The target is a STAS/SEC14 domain-containing protein from Chloroflexota, possibly a single domain of a longer chain. Its site spans helices and adjoining loops, where nonpolar side chains lie among charged and polar ones.

Target sequence: MSNIEYIQHPNGIHEFIWQEPVVGTIKEWLEKLEEIYEAAAPNSLLMFLIDALVTISPEATYQHIQQFRAKQSKRLFTRTAVLYNTAMPPQDIRRVENLFNRETDVYRVFNPNKRNEAIKWLLA

Starting sequence of the 65-residue minibinder: MSERKKEILEDYREFKKKIEKYAEEAKKSPKGLKELGQYVELYKLFLKEKGDELKEALKEEAAEQ

Here is the predicted structure of the unmutated complex.
Amino acid sequence: MSNIEYIQHPNGIHEFIWQEPVVGTIKEWLEKLEEIYEAAAPNSLLMFLIDALVTISPEATYQHIQQFRAKQSKRLFTRTAVLYNTAMPPQDIRRVENLFNRETDVYRVFNPNKRNEAIKWLLA
Amino acid sequence: MSERKKEILEDYREFKKKIEKYAEEAKKSPKGLKELGQYVELYKLFLKEKGDELKEALKEEAAEQ
């Protein structure tokens, strides 16, 4: 029914499950993110877990994230753990992380079988 | 020229080779086209970021003169 599933965990983690390989998935994700950002106190830390069950165009994803970031004026800190199964070499996975990393936004990619490690990293 | 500029250009060439490799492999099957096509998109994004780095390095070089 929806392109994403959203779960707000008691430990403060906002989990997103990307269910459909369409641009609408990115748009729904960012619409929910906008709600979360608006509700958050300035200078607070937001923790996100993304279960990328499906892959979506990296170019479209990057473009939409850049547009979303350009609209934000509230200072927030974010950690985003992405559960993503990829055959890319580790150094190229680091390059993917660097595409999205900013001074206040840290992204890290984890293999899906390392979910517990990702949660530990988000809460550290 | 600086070590930074040389490293940027080496990465640029590497990413071009990866794009060519994955684009060729993707043509061999419908499944390969879908999965490897997204890798091509990622390496194109890496190229864009390296291009921006090079522009920044050249701008710094010009400012020193």

The binder's second helix lies across target P58, M88, V96 and L99, while its first helix reaches target D92 and R95. All structures and outcomes come from modeling the interface, so each is a prediction and none a measurement. Each variant is built on the reference, the best design so far, and compared with it. Replacements are always in the binder.

K50F puts an aromatic ring in place of a second-helix lysine with no steady target contact. Modeling suggests poorer binding. No reliable pose emerges, so contacts offer no explanation.

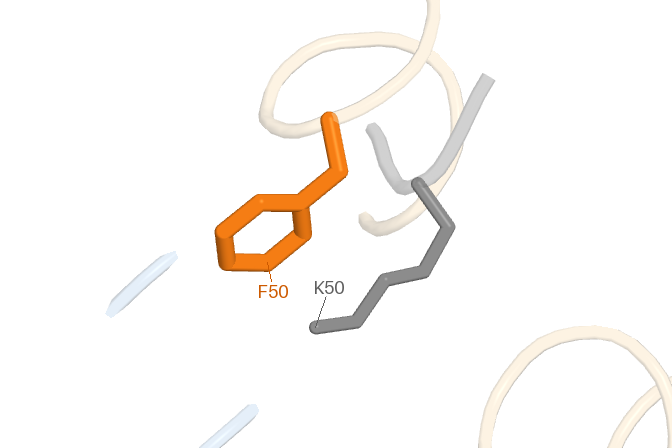
K50F overlaid on the earlier pose, with no target residue close enough to draw; close-ups show old side chains in gray, new ones in orange and target residues in blue. In every panel, a dashed line is a polar contact in that particular model; a bond that most other predictions lack is treated as absent in the text.

L45Y, F46H and E49I alter neighbors of target L99, which E49 only grazes. L45 also covers target P58, E59 and Y62, and F46 covers M88, R95 and V96. The model expects binding to fall. The pose is uncertain, and polar groups may suit this largely nonpolar patch poorly.

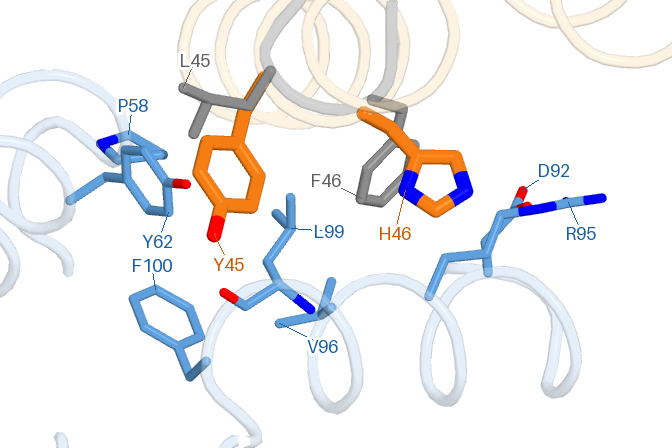
F46H and L45Y overlaid on the earlier pose, near target P58, Y62, R95, V96 and L99.

E41K and L45I change residues that both lie against target P58 and E59, with E41 also hydrogen-bonding to S57 and the E59 backbone. The variant is predicted to associate less readily, and has no dependable pose. Lysine would relieve the like-charge pairing with E59 but cannot accept the hydrogen bonds that glutamate can.

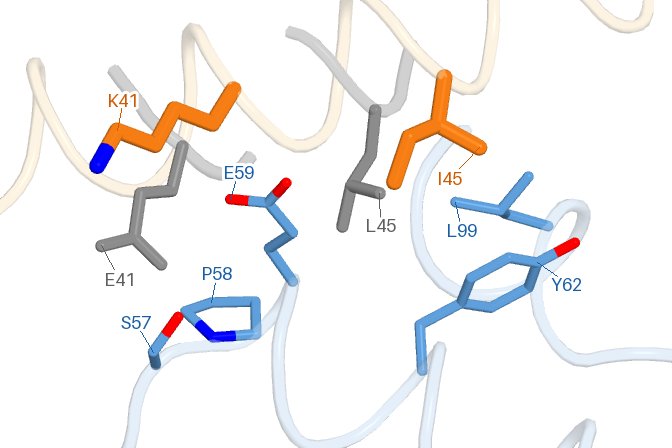
L45I and E41K beside target S57, P58, E59, Y62 and L99.

F15E, E41H and L45F revisit those two positions and remove a first-helix ring that rests on target R95. With these replacements, the complex is expected to be less stable. The binder cannot be placed reliably, and no single replacement can be blamed.

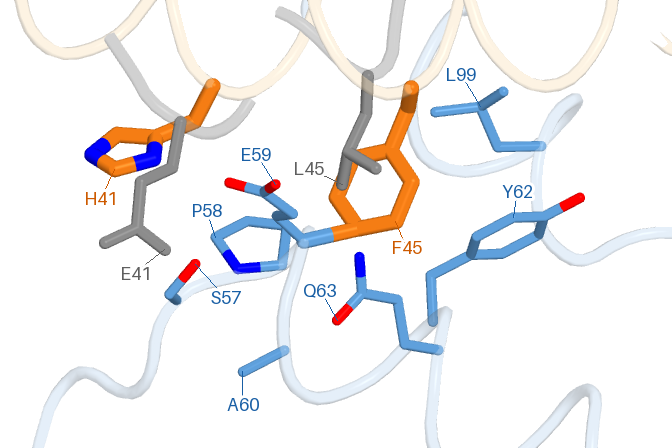
L45F and E41H beside target S57, P58, E59, Y62 and L99.

In the Q38M, L42F and E49K variant, the outgoing Q38 hydrogen-bonds to target T55 and touches P58, L42 sits among P58, M88 and V96, and E49 brushes L99. Predicted affinity is lower than the reference's. The pose is unresolved, though a ring may crowd the space that L42 fills.

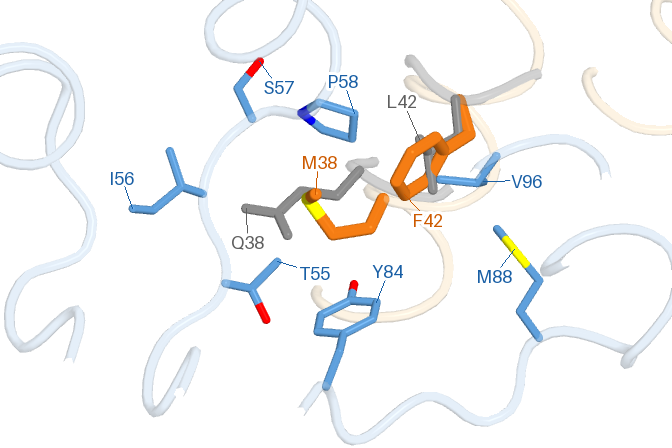
Q38M and L42F near target T55, P58, Y84, M88 and V96.

D11Q and Y43T replace an aspartate at the fringe of target R95 and a tyrosine that leans on M88 and hydrogen-bonds to D92. Engagement is predicted to be impaired, and no trustworthy pose results. Threonine is plausibly too short to do the tyrosine's work.

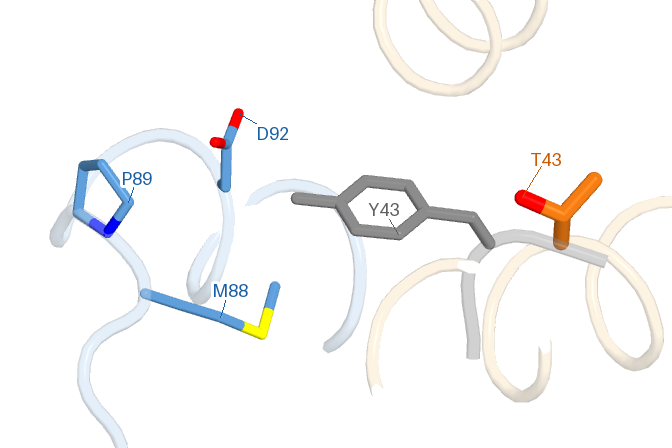
Y43T near target M88, P89 and D92.

K31E reverses the charge of a second-helix residue that has no lasting target contact. The calculation suggests poorer binding. The pose is uncertain and the contacts give no reason.

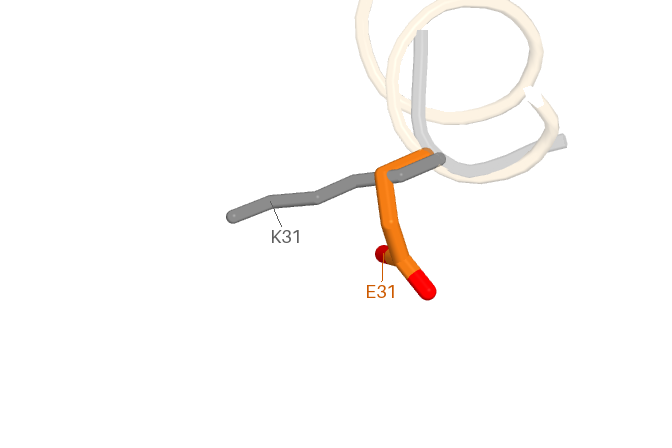
K31E overlaid on the earlier pose, with no target residue close enough to draw.

E35L, Q38L and F46L put leucines along the second helix. E35 has no steady contact, Q38 meets target T55 and P58, and F46 spans M88, R95, V96 and L99. The model expects binding to rise greatly, and this variant becomes the reference. In a shifted pose, L35 rests on target A87 and L38 on P58, while L46 only skims L99. Binder E10 gains a salt bridge to target R95, and D11 settles against the same arginine. Binder Y39 gives up its hydrogen bonds to target T86 and the A87 backbone. Added nonpolar coverage and a smaller residue at 46 may let the helices seat better, but the three contributions cannot be separated.

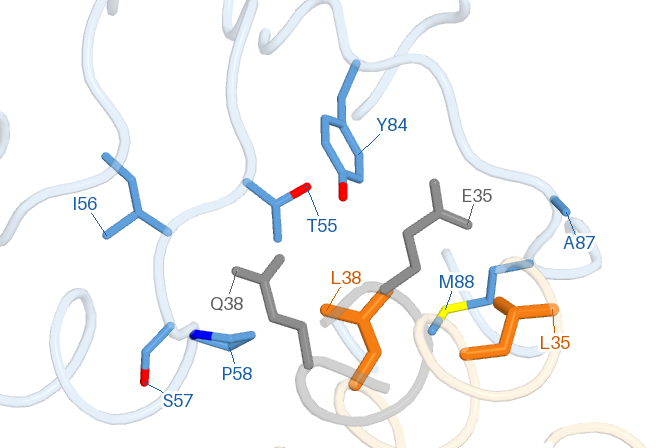
Q38L and E35L near target T55, P58, Y84, A87 and M88.

F15T and L38T shrink side chains that cover target R95 and L99, and P58, respectively. The variant is predicted to associate far less readily. T15 hydrogen-bonds to R95 and T38 touches T55. The pose shifts, restoring binder Y39's earlier hydrogen bonds but costing E10's salt bridge and D11's packing with R95. The polar gains apparently do not repay these losses.

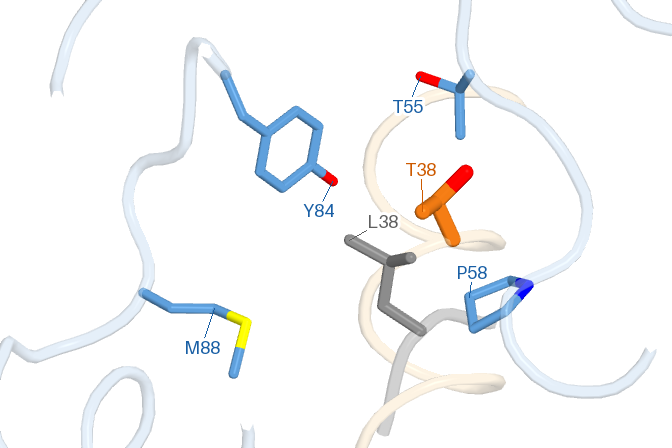
L38T near target T55, P58, Y84 and M88.

D11L and E41F remove carboxylates that form a salt bridge with target R95 and a hydrogen bond with S57, respectively. The resulting complex is expected to be less stable. L11 lies against R95 and L99, and F41 against P58, E59 and Y62, but binder E10, E14 and F15 stop packing against R95. The new nonpolar contact seems a poor exchange for the polar bonds.

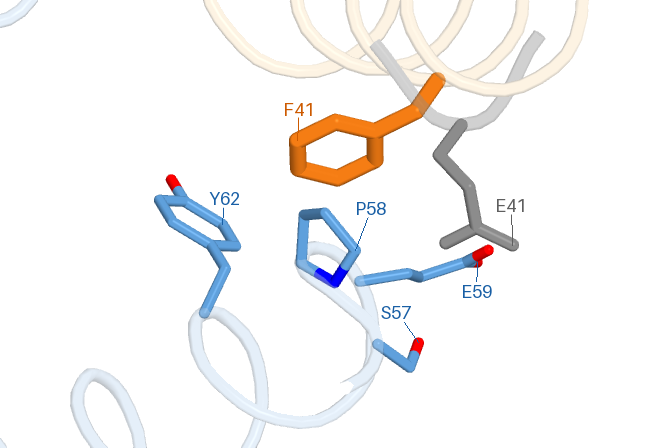
E41F beside target S57, P58, E59 and Y62.

F15Y adds a hydroxyl to the ring over target R95 and L99, and K48F replaces a lysine in slight contact with E59 and Q63. Computed affinity is much lower than the reference's. With no reliable pose, the cause remains open.

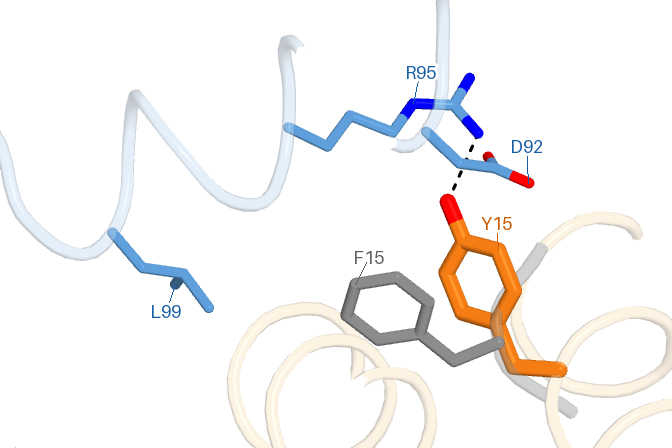
F15Y near target D92, R95 and L99.

L35I, L42F and K44Y affect the leucine on target A87, the leucine among P58, M88 and V96, and a lysine salt-bridged to E59. Engagement is predicted to be severely impaired. Neither I35 nor Y44 holds a steady contact, although F42 keeps the leucine's partners and adds target Y84. The pose shifts, and binder E14 gains a salt bridge to R95 as E10 loses its own. The lost A87 and E59 contacts may matter, as may displacement by the larger ring.

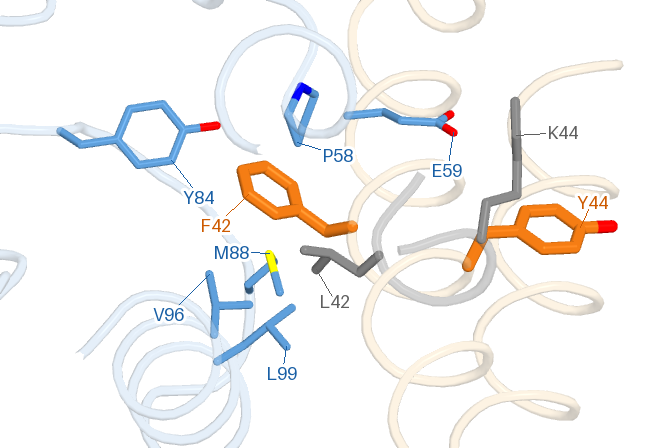
L42F and K44Y near target P58, E59, Y84, M88 and V96.

K48W enlarges the residue at the edge of target E59 and Q63. Modeling suggests poorer binding. W48 lies against target Y62 and Q63, but binder K34 loses a hydrogen bond to T55, and E41 and E10 stop packing against P58 and R95, respectively. Bulk at this rim appears to disturb contacts elsewhere.

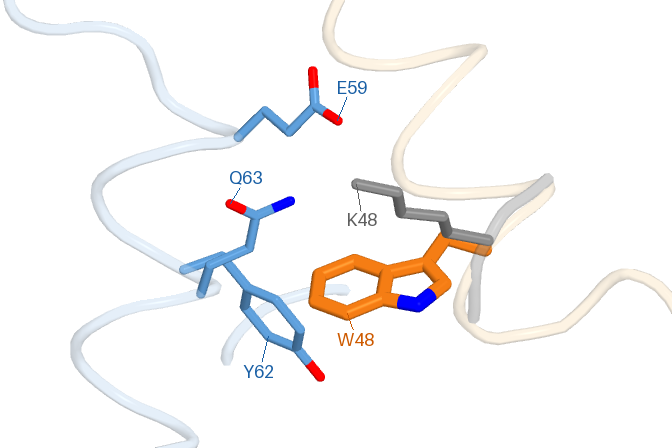
K48W beside target E59, Y62 and Q63.

L38F, E41H and K50D change both residues on target P58 at positions 38 and 41, the latter also bonded to S57, and a lysine grazing L99. The model expects binding to fall sharply. The pose is undetermined, though crowding at P58 or loss of the S57 bond could contribute.

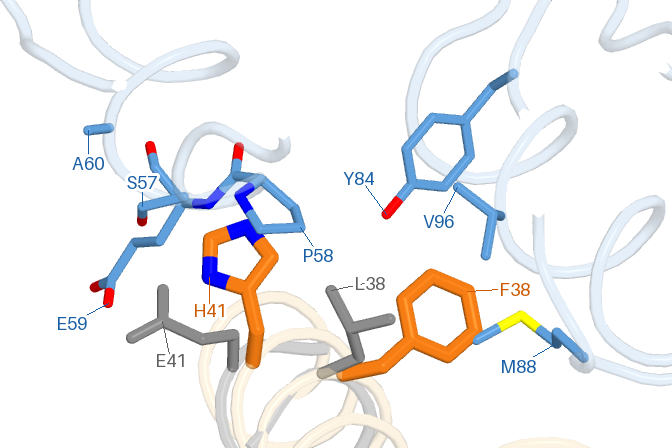
L38F and E41H overlaid on the earlier pose, near target S57, P58, E59 and M88.

D11L and Y39W replace the aspartate paired with target R95 and a tyrosine that now covers M88 and hydrogen-bonds to D92. The variant is predicted to associate far less readily, with no credible pose. Leucine cannot form the salt bridge, and tryptophan lacks the hydroxyl that probably serves D92.

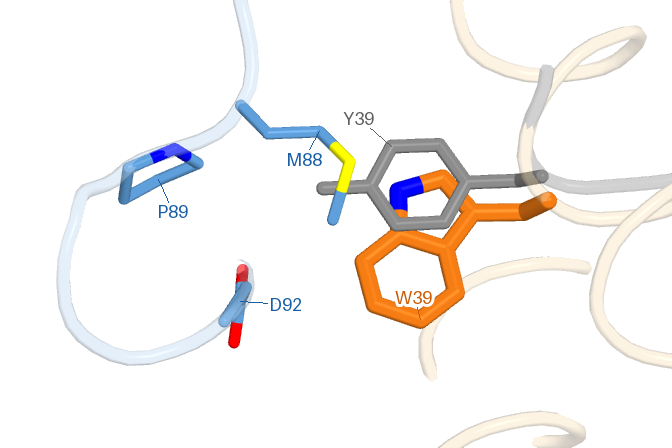
Y39W near target M88, P89 and D92.

D11E lengthens the acidic side chain salt-bridged to target R95 by one methylene. With this replacement alone, the complex is expected to be much less stable, and the pose is unresolved. Because charge is conserved, the position seems sensitive to side-chain geometry.

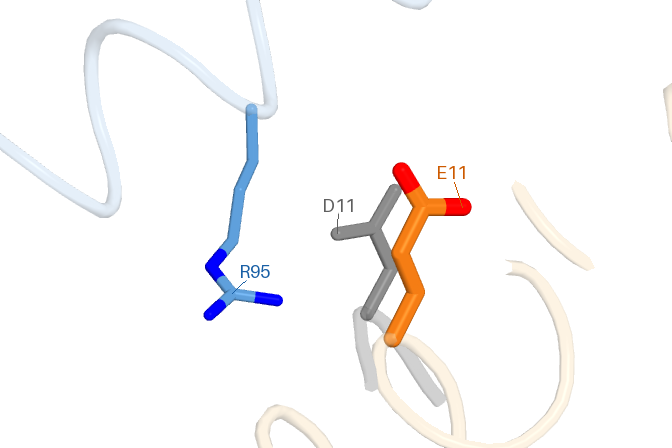
D11E beside target R95.

E10R and E41K reverse the charges of the glutamates bonded to target R95 and S57, respectively. Predicted affinity is much lower than the reference's. No dependable pose emerges, but R10 would be expected to repel R95, and position 41 again loses its carboxylate.

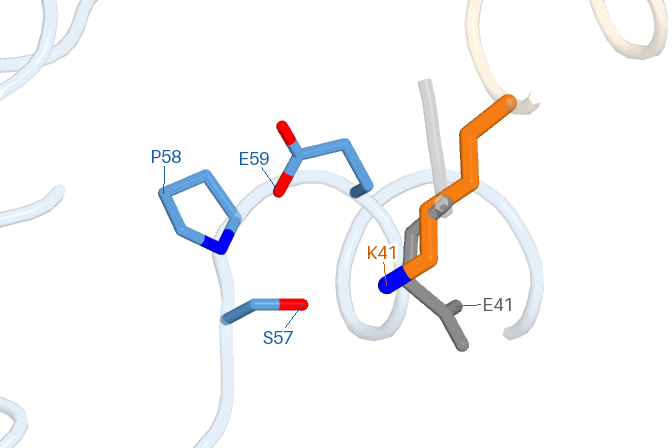
E41K beside target S57, P58 and E59.

K31E is tested on the current reference, where K31 lightly touches target A87. Engagement is predicted to be enhanced, and the replacement is carried forward. E31 makes no steady contact. Binder L38 gains target M88, while L42 loses it and L35 leaves A87. These exchanges do not explain the gain, and the opposite outcome on the starting design indicates that the effect depends on the surrounding sequence.

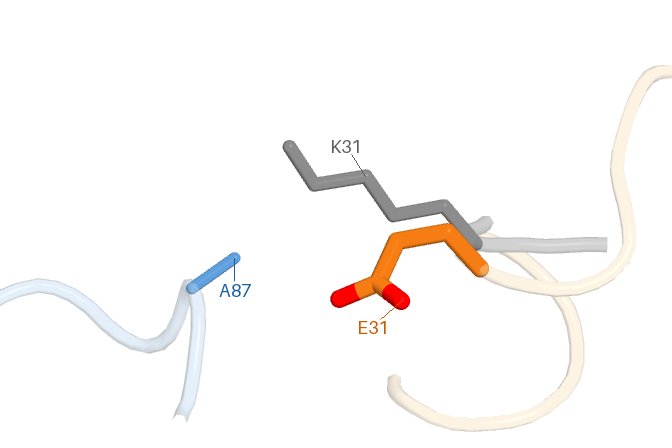
K31E near target A87.

L45I and K50F replace a leucine that now rests on target Y62 and a lysine that only brushes L99. Modeling suggests better binding, and both are retained. I45 reaches target P58, E59, Y62 and F100, and F50 settles on L99. Binder L35 and L42 recover A87 and M88, respectively, while E49 loses a hydrogen bond to Y62. Broader nonpolar coverage is the likely benefit, although neither replacement is isolated here. Both appeared in weaker variants of the starting design, so the shifted pose may be what makes them useful.

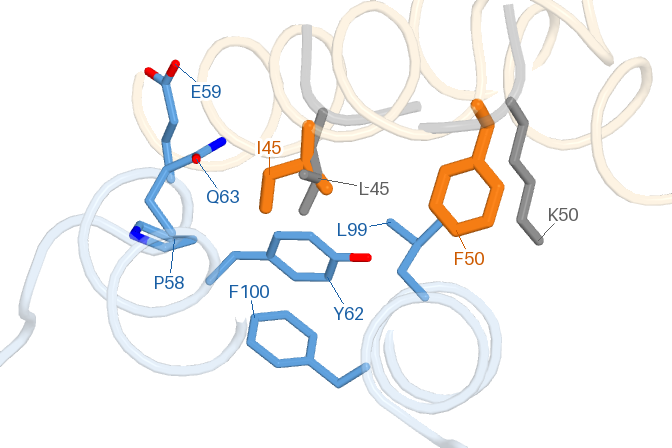
L45I and K50F near target P58, E59, Y62, L99 and F100.

The best design overall carries K31E, E35L, Q38L, L45I, F46L and K50F. It is predicted to bind far better than the starting design, and its interface is modeled with confidence.

Final sequence: MSERKKEILEDYREFKKKIEKYAEEAKKSPEGLKLLGLYVELYKILLKEFGDELKEALKEEAAEQ

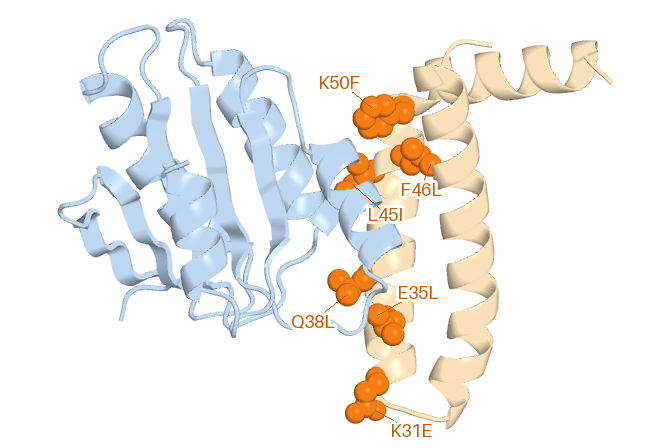
The final complex, with the target in pale blue, the binder in pale orange and side chains that differ from the start as orange spheres.

For this target, the predictions favor a nonpolar face on the binder's second helix, built mainly from medium-sized aliphatic residues. L35, L38 and L42 cover target A87, P58, M88 and V96, and I45 extends the face to Y62 and F100. Binder F15 and F50 flank target L99, with leucine at 46. Around this face, the favored design pairs binder E10 and D11 with target R95, K18 and the Y39 hydroxyl with D92, and K44 with E59. It keeps E41 bonded to target S57 despite the nearby like charge of E59.

The predictions argue against lengthening D11 or placing tryptophan at 48, each tested alone. Removing the acids at 10, 11 or 41, placing threonine at 15 and 38, or introducing rings at 38 or 42 also looks unfavorable, though only as part of combined replacements. Glutamate at 31 is favored only once the leucines at 35, 38 and 46 are present, so a replacement rejected in one background can merit another test in the next.